# A minibinder against an archaeal CopG domain protein

Target, a ribbon-helix-helix CopG domain-containing protein from a Thermoproteota archaeon: MAEEREGEFREERKKDVTIRGVDSDLYDRAAEIARRTGKTIGEVINEALGLFIDLTEGTRSGIQPLVDSAKEAGRRIGERLTSAVPTVISDLEEIEVTKADLEQFGRRVVFQNIDRLVFADDVDAETFDRYVALIRNCDEVRPPKGVSKLLVLSKCRRVERLVAQ

Starting binder, 63 residues: SRRKYMLELMLLAFEILLQILKERGKIDDEEYEKIRKEMMELASKGASTEELVKVFMKFLEKR

Modelled complex:
């Protein structure tokens, strides 16, 4: 049991490193396009490959299996990246985020460029860790009561003031 | 603009396809970077998406 789980862990870690290393530049480019257009990363990848096929239409029948493989790989990558890719909530003066807000949204969130970000005290450590990906470039952040300071700080970058209570 | 958007999509498609070729052993890291840089340079000089595809297909045909 432990050896099997350790073997699976090493395999998944190798895949994760390869996907992250290869996909980080690709992910950044696809995610930027997706954000600007309101599309998912998977939609952007499929559109890019579709455009390529359209422009090679005709005598390039030998290329179709490669493009089919790339669409399949891109779909798998997009699905993994989408599940790991946080949605950005940005450029607000003030917002309060409750446990229900995070759970109903159901995706990981980056909070950025917010003057006052308040987490309601019903946000527990599991919910915070699971759904809050990053807090950055915020003037004031009030973390939920009962979530460890280290967990909150692990998610913060360039936060001017972390207000206890 | 639509032209800039189509260019971004095309460059993304090239990188995806190059990564697949590298993973399948059809090209090595040196060839990957060389082709990628050449496509980016052509795009920066104003090549159309159709021109970029033609050049990219020439790279693929040599493989």
């Amino acid at each position: 049991m432990a050896e099997e789980r350790e073997g699976e862990f090493r395999e998944e870690r190798k895949k994760d490193v390869t996907i992250r290393g290869v996909d980080s530049d690709l992910y950044d480019r696809a995610a930027e396009i997706a954000r600007r257009t309101g599309k998912t990363i998977g939609e952007v990848i499929n559109e890019a490959l579709g455009l390529f096929i359209d422009l090679t239409e005709g005598t390039r029948s030998g290329i179709q299996p490669l493009v089919d493989s790339a669409k399949e790989a891109g779909r798998r990558i997009g699905e993994r990246l989408t599940s790991a890719v946080p949605t950005v909530i940005s450029d607000l003066e003030e917002i309060e985020v409750t446990k229900a807000d995070l759970e109903q949204f159901g995706r990981r969130v980056v909070f950025q460029n917010i003057d006052r970000l308040v987490f309601a005290d019903d946000v527990d450590a599991e919910t915070f860790d699971r759904y809050v990906a990053l807090i950055r470039n915020c003037d004031e952040v009030r973390p939920p009561k009962g979530v460890s300071k280290l967990l909150v700080l692990s998610k913060c970058r360039r936060v001017e003031r972390l207000v206890a209570q | 603009s639509r032209r800039k958007y189509m260019l971004e999509l095309m460059l993304l498609a090239f990188e995806i396809l190059l990564q697949i070729l590298k993973e399948r052993g059809k090209i090595d890291d040196e060839e990957y970077e060389k082709i990628r840089k050449e496509m980016m340079e052509l795009a920066s000089k104003g090549a159309s998406t159709e021109e970029l595809v033609k050049v990219f297909m020439k790279f693929l045909e040599k493989r």

The site was largely helical, with a hydrophobic surface formed by target L26, I45, A48, L49, F52, L66 and A70. The binder's first helix lay along it, presenting L9, L12, A13, I16, L17 and I20, while its third helix met target F52, L55, T56 and I63. All structures and binding effects described here, however plausible, were computed rather than measured.

Each candidate was made from the running best, initially the starting binder.

## The hydrophobic face of helix 1

For I16W/I20V/V53A, computed binding was essentially unaltered. Binder W16 kept the isoleucine's contacts with target L26 and I45, reached target A70 and I77, and hydrogen-bonded to the backbone of that alanine. Binder V20 retained its partners, while A53 lost target L55. Gains and losses may have cancelled, and the starting binder stayed.

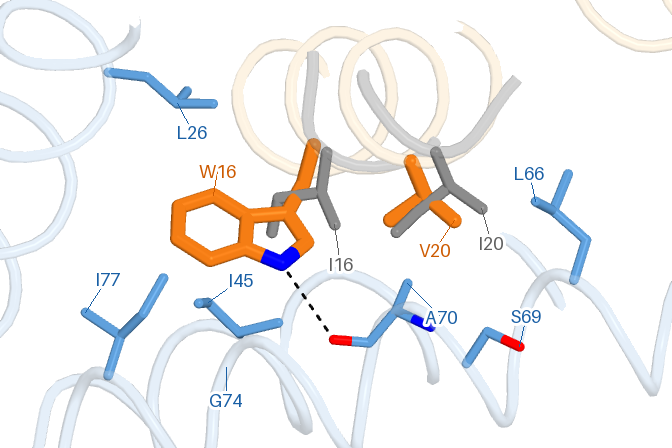
I16W and I20V near target L26, I45, L66, A70 and I77, with old side chains gray, new ones orange and target residues blue. These views use one predicted model apiece and draw its polar contacts as dashes; only those that persist from model to model count as bonds in the text.

Next to the running best, L12F/A13V/V53S was predicted to bind far worse. No reliable pose emerged, so its contacts could not be read. Binder L12 and A13 had both rested against target A48, and enlarging them together may have crowded that surface.

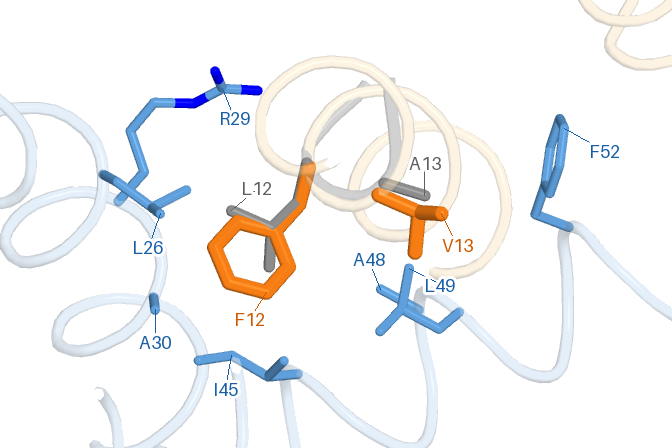
L12F and A13V laid onto the earlier pose, near target L26, A30, A48 and L49.

A13W/L21Q destabilized the modelled complex. Binder W13 reached beyond the alanine's partners to target F52 and A70 and hydrogen-bonded to the backbone of target A48, while binder Q21 still met target L66. However, binder L12 lost target A48, and binder F14 and V53 lost target F52. The indole may have made room for itself at its neighbors' expense.

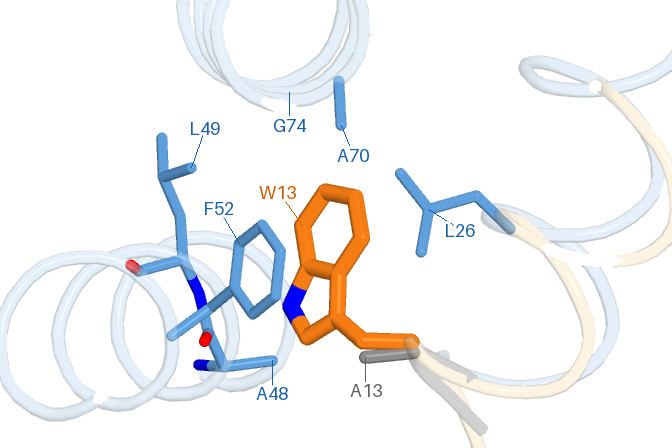
A13W near target A48, L49, F52 and A70, with the old binder laid onto the new pose.

## The charged rim and the adjoining core

The binder bearing E15I/R36K was predicted to engage the target more tightly, and became the running best. Binder position 15 traded a salt bridge with target R29 for nonpolar contact with target L26 and R29, an arginine's long stem being a reasonable partner for isoleucine. On helix 2, where binder R36 had made no lasting contact, K36 formed salt bridges with target D23 and D25. Binder Q19 also gained a hydrogen bond to the backbone of target D23. Either substitution, or both, could have supplied the gain.

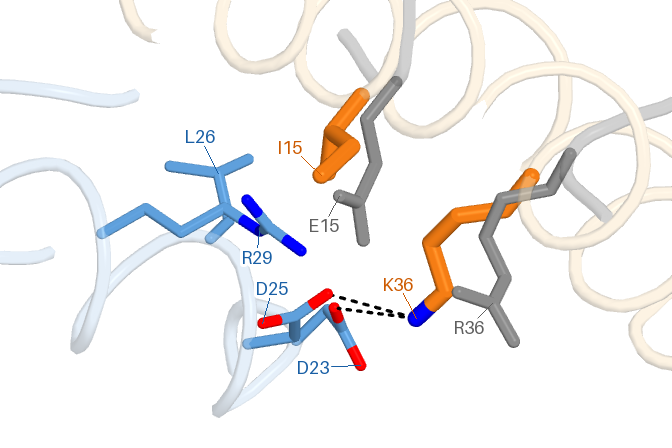
E15I and R36K beside target D23, D25, L26 and R29.

The A13K/I20T/M57L candidate was dropped, with far worse predicted binding. It could not be placed on the target with confidence. Binder A13 had faced target A48, and binder I20 had met target L66 and A73, so adding a charge and a hydroxyl to this nonpolar face was a plausible cause.

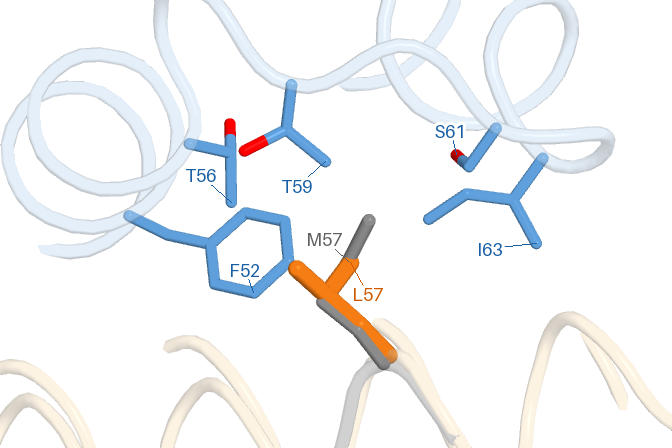
M57L laid onto the earlier pose, near target F52, T56 and I63.

Computed binding for L9Y/A13V/I15Y was much weaker. Binder Y9 added target I33 and V44 and a hydrogen bond to target E47, but binder Y5 lost its own bond to that glutamate. Binder V13 spread to target L49 and F52 as binder L12 lost target A48. Binder Y15 hydrogen-bonded to target R29 but left target L26. The larger side chains seemed to displace existing interactions as they made new ones.

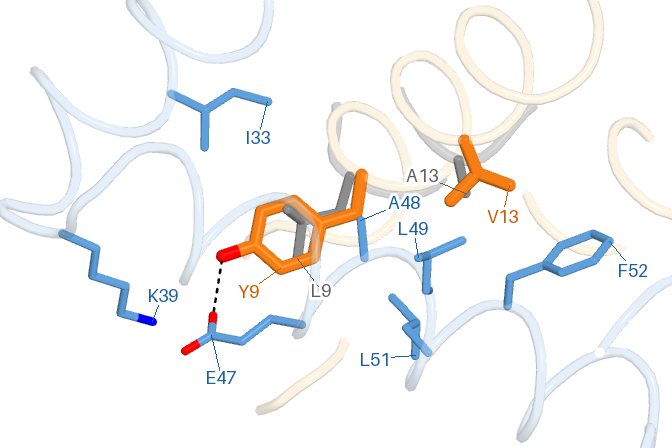
L9Y and A13V among target I33, E47, A48, L49 and F52.

Compared with the running best, E23K/Y32F/V53H was expected to bind far worse. With no trustworthy pose, only the old contacts offered clues. The substitutions reversed the charge that had paired with target R80, removed the hydroxyl of a tyrosine that had hydrogen-bonded to target D23, and put a polar ring where valine had met target L55.

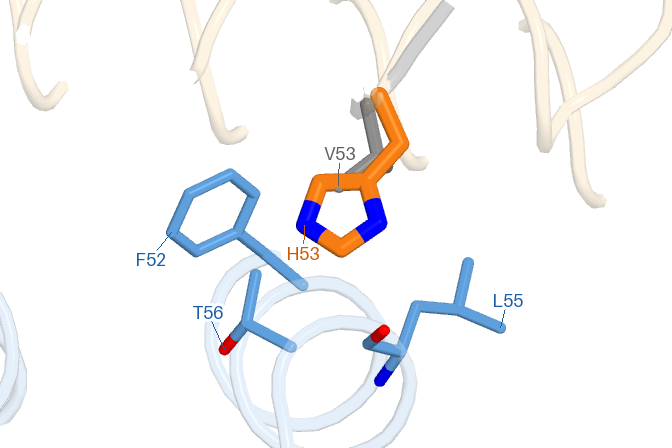
V53H laid onto the earlier pose, beside target F52, L55 and T56.

L12V/K36R/F56Q greatly destabilized the predicted complex. Binder V12 lost target A30, and binder R36 kept a salt bridge with target D25 but not D23. Binder Q56 still touched target F52, though an amide is generally a poorer partner for that ring than another phenylalanine. Losing the aromatic pairing may have mattered, but its effect was not isolated.

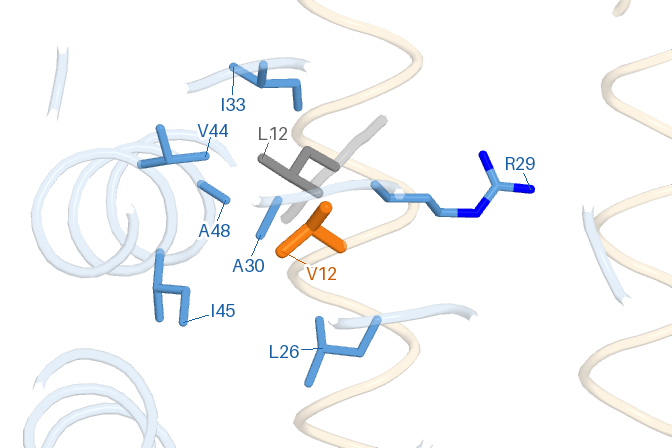
L12V among target L26, R29, A30, I45 and A48.

The binder bearing L11I/M57L/E61K engaged the target about as tightly as the running best in the prediction, and was not kept. Binder position 11 only grazed target R29 before and after, and position 61 gave up a marginal contact with target I63. Binder L57 lost target F52 but held target T56 and I63, apparently at little cost.

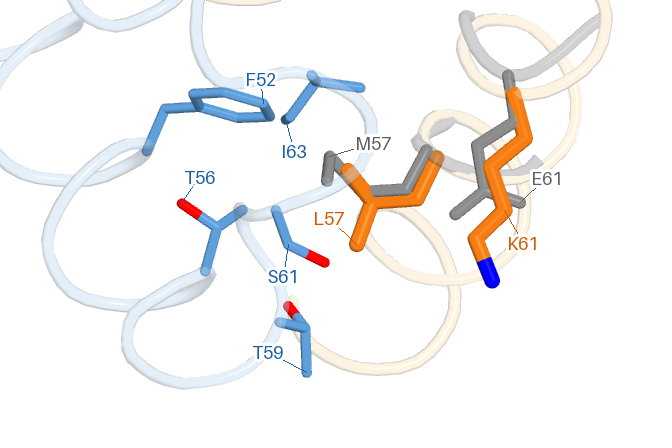
M57L and E61K near target F52, T56 and I63.

## The middle of helix 1 and its flanks

The L12V/Q19W/K37R candidate was a keeper, predicted to bind better, and became the running best. Binder W19 gave up the glutamine's hydrogen bond to the target backbone and lay against target D23 and I77. Binder V12 exchanged target L26 and A30 for R29 and I45, while position 37 stayed out of steady contact. The broad indole may have covered this edge better, though its share was uncertain. L12V had now appeared in both a loss and a gain, a reminder that each substitution was judged with its companions.

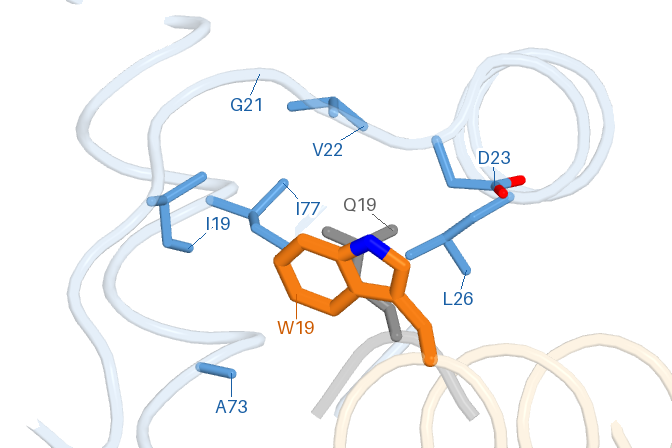
Q19W near target V22, D23, L26 and I77.

For I16G/T49F/E61Y, the computation gave much weaker binding. Binder I16 had nestled among target L26, I45, L49 and A70, whereas glycine only brushed the first of these. Binder F49 and Y61 picked up target L55 and I63, respectively, but binder V53 lost its contacts. Glycine probably left a cavity, and it also tends to loosen helices.

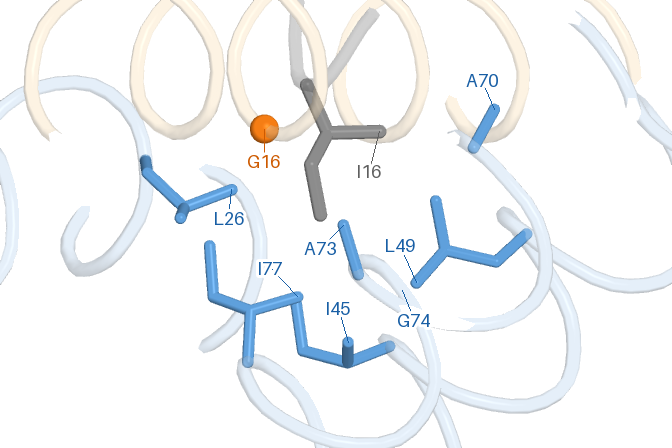
I16G surrounded by target L26, I45, L49 and A70.

Next to the running best, A13G/R24L/V53S was modelled as binding far worse. Binder G13 scarcely reached target A48 and L49, binder L24 could not keep the hydrogen bond to target S69, and binder S53 let go of target F52 and L55. Each substitution removed something, so the cost may have been shared.

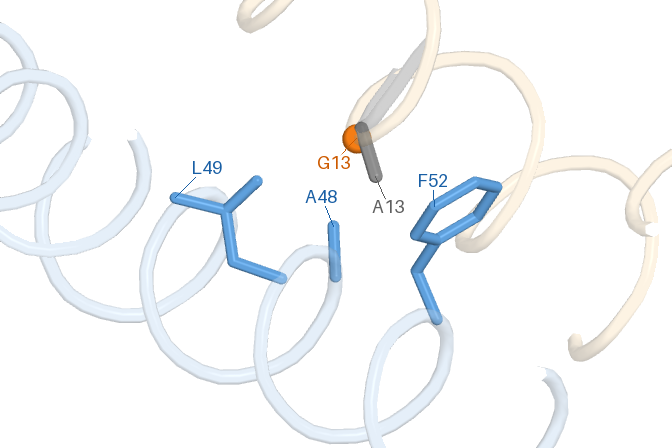
A13G facing target A48, L49 and F52.

## The ends of helix 1 and the pocket between them

L21F/K36L made the predicted complex less stable. Binder F21 met target L66 just as leucine had, while binder L36 forfeited the salt bridge with target D25. Binder I15 also lost target L26, and binder W19 lost target D23. Removing the charge opposite the acidic rim was a likely contributor.

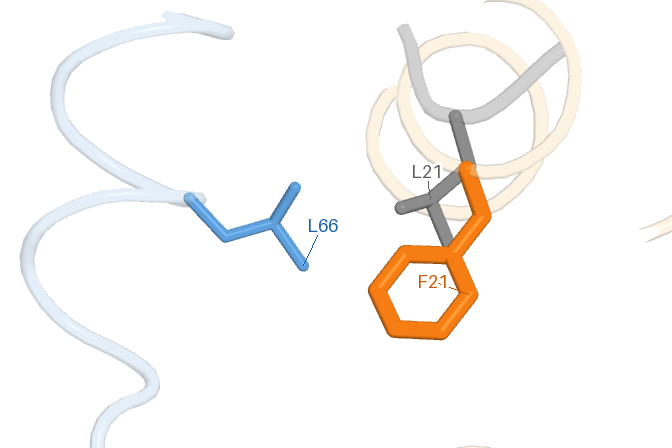
L21F beside target L66.

The binder bearing M6W/I16F/R24E was expected to engage the target less tightly than the running best. Binder W6 still met target L51, and binder E24 kept a hydrogen bond to target S69. Binder F16 extended to target A73, G74 and I77, but binder V12, A13 and V53 lost target I45, L49 and F52, respectively. The rigid ring may have wedged its neighbors away.

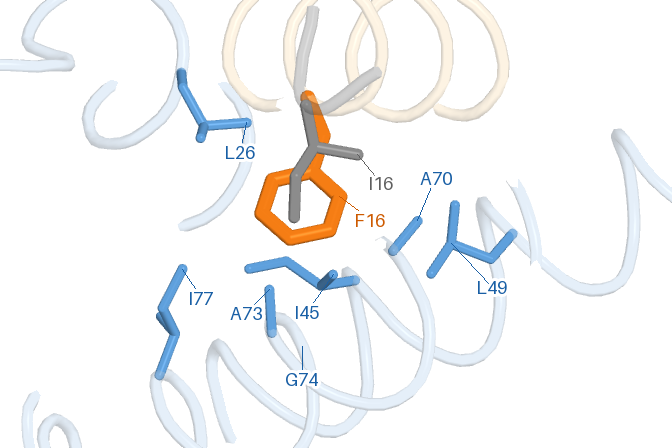
I16F among target L26, I45, L49, A70, A73, G74 and I77.

The I15K/L17A candidate was set aside, its predicted binding far worse. No dependable pose was found. Binder L17 had spanned target L49, F52, L66 and V67, a space alanine could hardly fill, and binder K15 would have brought a positive charge near target R29. Either could have been responsible.

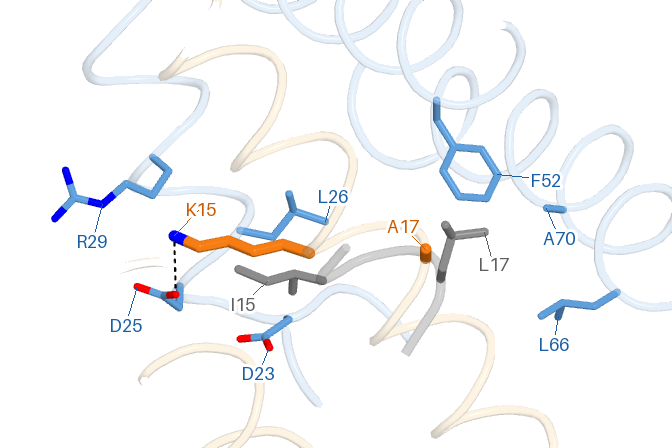
I15K and L17A near target L26, R29, F52 and L66.

Computed binding for I16F/E61A was weaker. Binder position 61 made no steady contact before or after, which pointed toward the phenylalanine. Binder F16 again reached target A73, G74 and I77, and binder A13 and V53 again lost target L49 and F52. Since tryptophan had been tolerated here in an earlier background, shape or context seemed a better explanation than size alone.

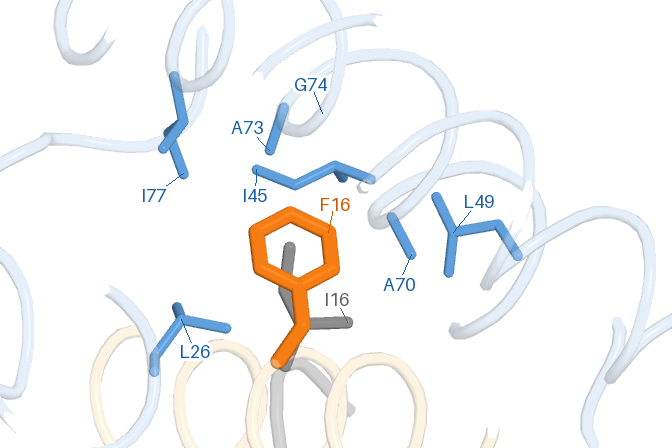
I16F with target L26, I45, L49, A70 and I77 around it.

Against the running best, L21M/E23K was predicted to bind about equally well, and was not carried forward. Binder M21 preserved the contact with target L66, and binder K23 only skimmed target G21. Binder E23 had already lost its salt bridge with target R80, which may explain why reversing its charge mattered little here.

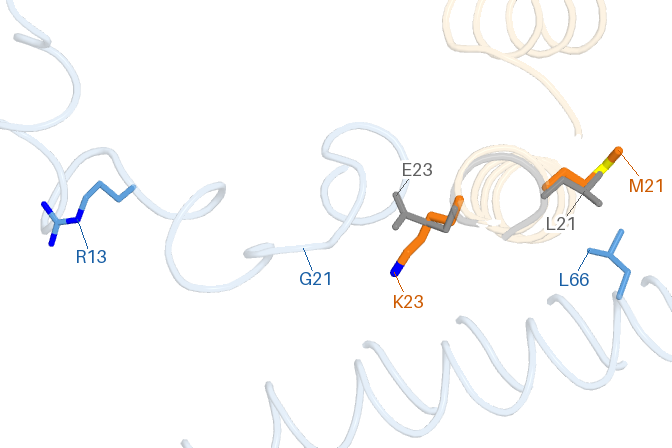
L21M and E23K near target R13, G21 and L66.

M6R/L21M/R24E stabilized the modelled complex and became the running best. The partners stayed the same: binder R6 lay against target L51, binder M21 met target L66, and binder E24 hydrogen-bonded to target S69. Some nonpolar contacts elsewhere even disappeared, so the contacts did not explain the gain. M6R was the only previously untried substitution, but the combination was new too.

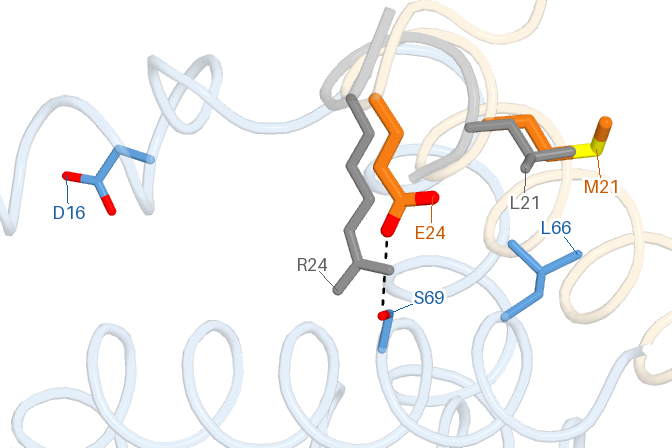
R24E and L21M near target D16, L66 and S69.

The binder bearing I15L/Y32F/V53H was predicted to hold the target less tightly than the running best. Binder H53 gained hydrogen bonds to target T56 and the backbone of target F52, while binder M57 and L60 lost target T56 and I63, respectively. Binder L15 left target R29, and binder F32 lost the hydrogen bond to target D23. The new polar contacts apparently did not repay these losses.

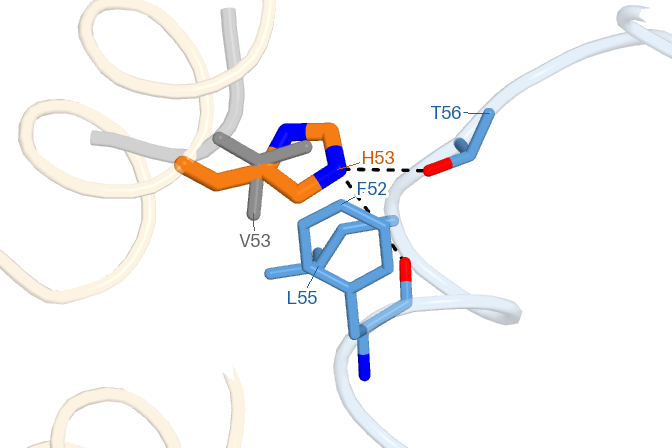
V53H beside target F52, L55 and T56.

## The whole interface

The overall best design combined E15I/R36K, L12V/Q19W/K37R and M6R/L21M/R24E, and was predicted to bind far better than the start, with a confidently modelled interface.

Final sequence: SRRKYRLELMLVAFIILLWIMKEEGKIDDEEYEKIKREMMELASKGASTEELVKVFMKFLEKR

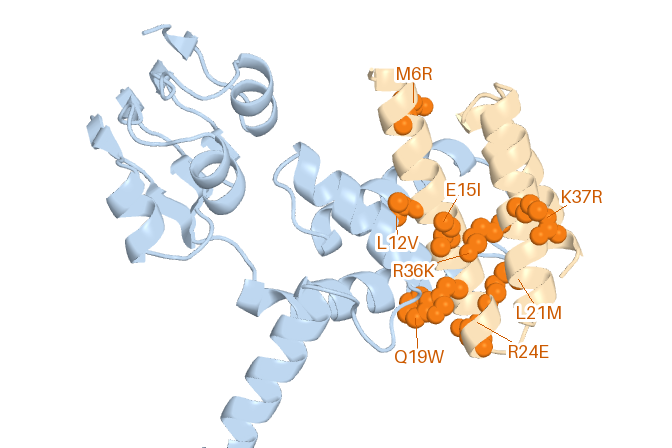
The final complex, with the target pale blue, the binder pale orange and side chains that differ from the start as orange spheres.

The predictions favored a closely fitted hydrophobic face on binder helix 1: a small A13 over target A48, a branched I16 among target L26, L49 and A70, and L17 against target F52 and L66. Beside these, the favored binder placed V12 at target I45, I15 across target L26 and R29, and W19 between target D23 and I77. Binder M10, F14, V53, F56 and M57 gave target F52 nonpolar surroundings.

At the rim, the predictions favored polar partners: binder K36 for target D25, binder Y32 for target D23, and a side chain at binder position 24 able to hydrogen-bond to target S69. Binder Y5 and E8, never varied, paired with target E47 and R36, respectively.

The predictions went against every candidate that replaced binder A13 or I15, and against those with glycine or phenylalanine at binder position 16, alanine at 17, or polar residues at 53 or 56. Because substitutions always came in groups, these preferences remained inferences. The recurring thing to avoid was a bulky side chain that won contacts of its own while its neighbors lost theirs.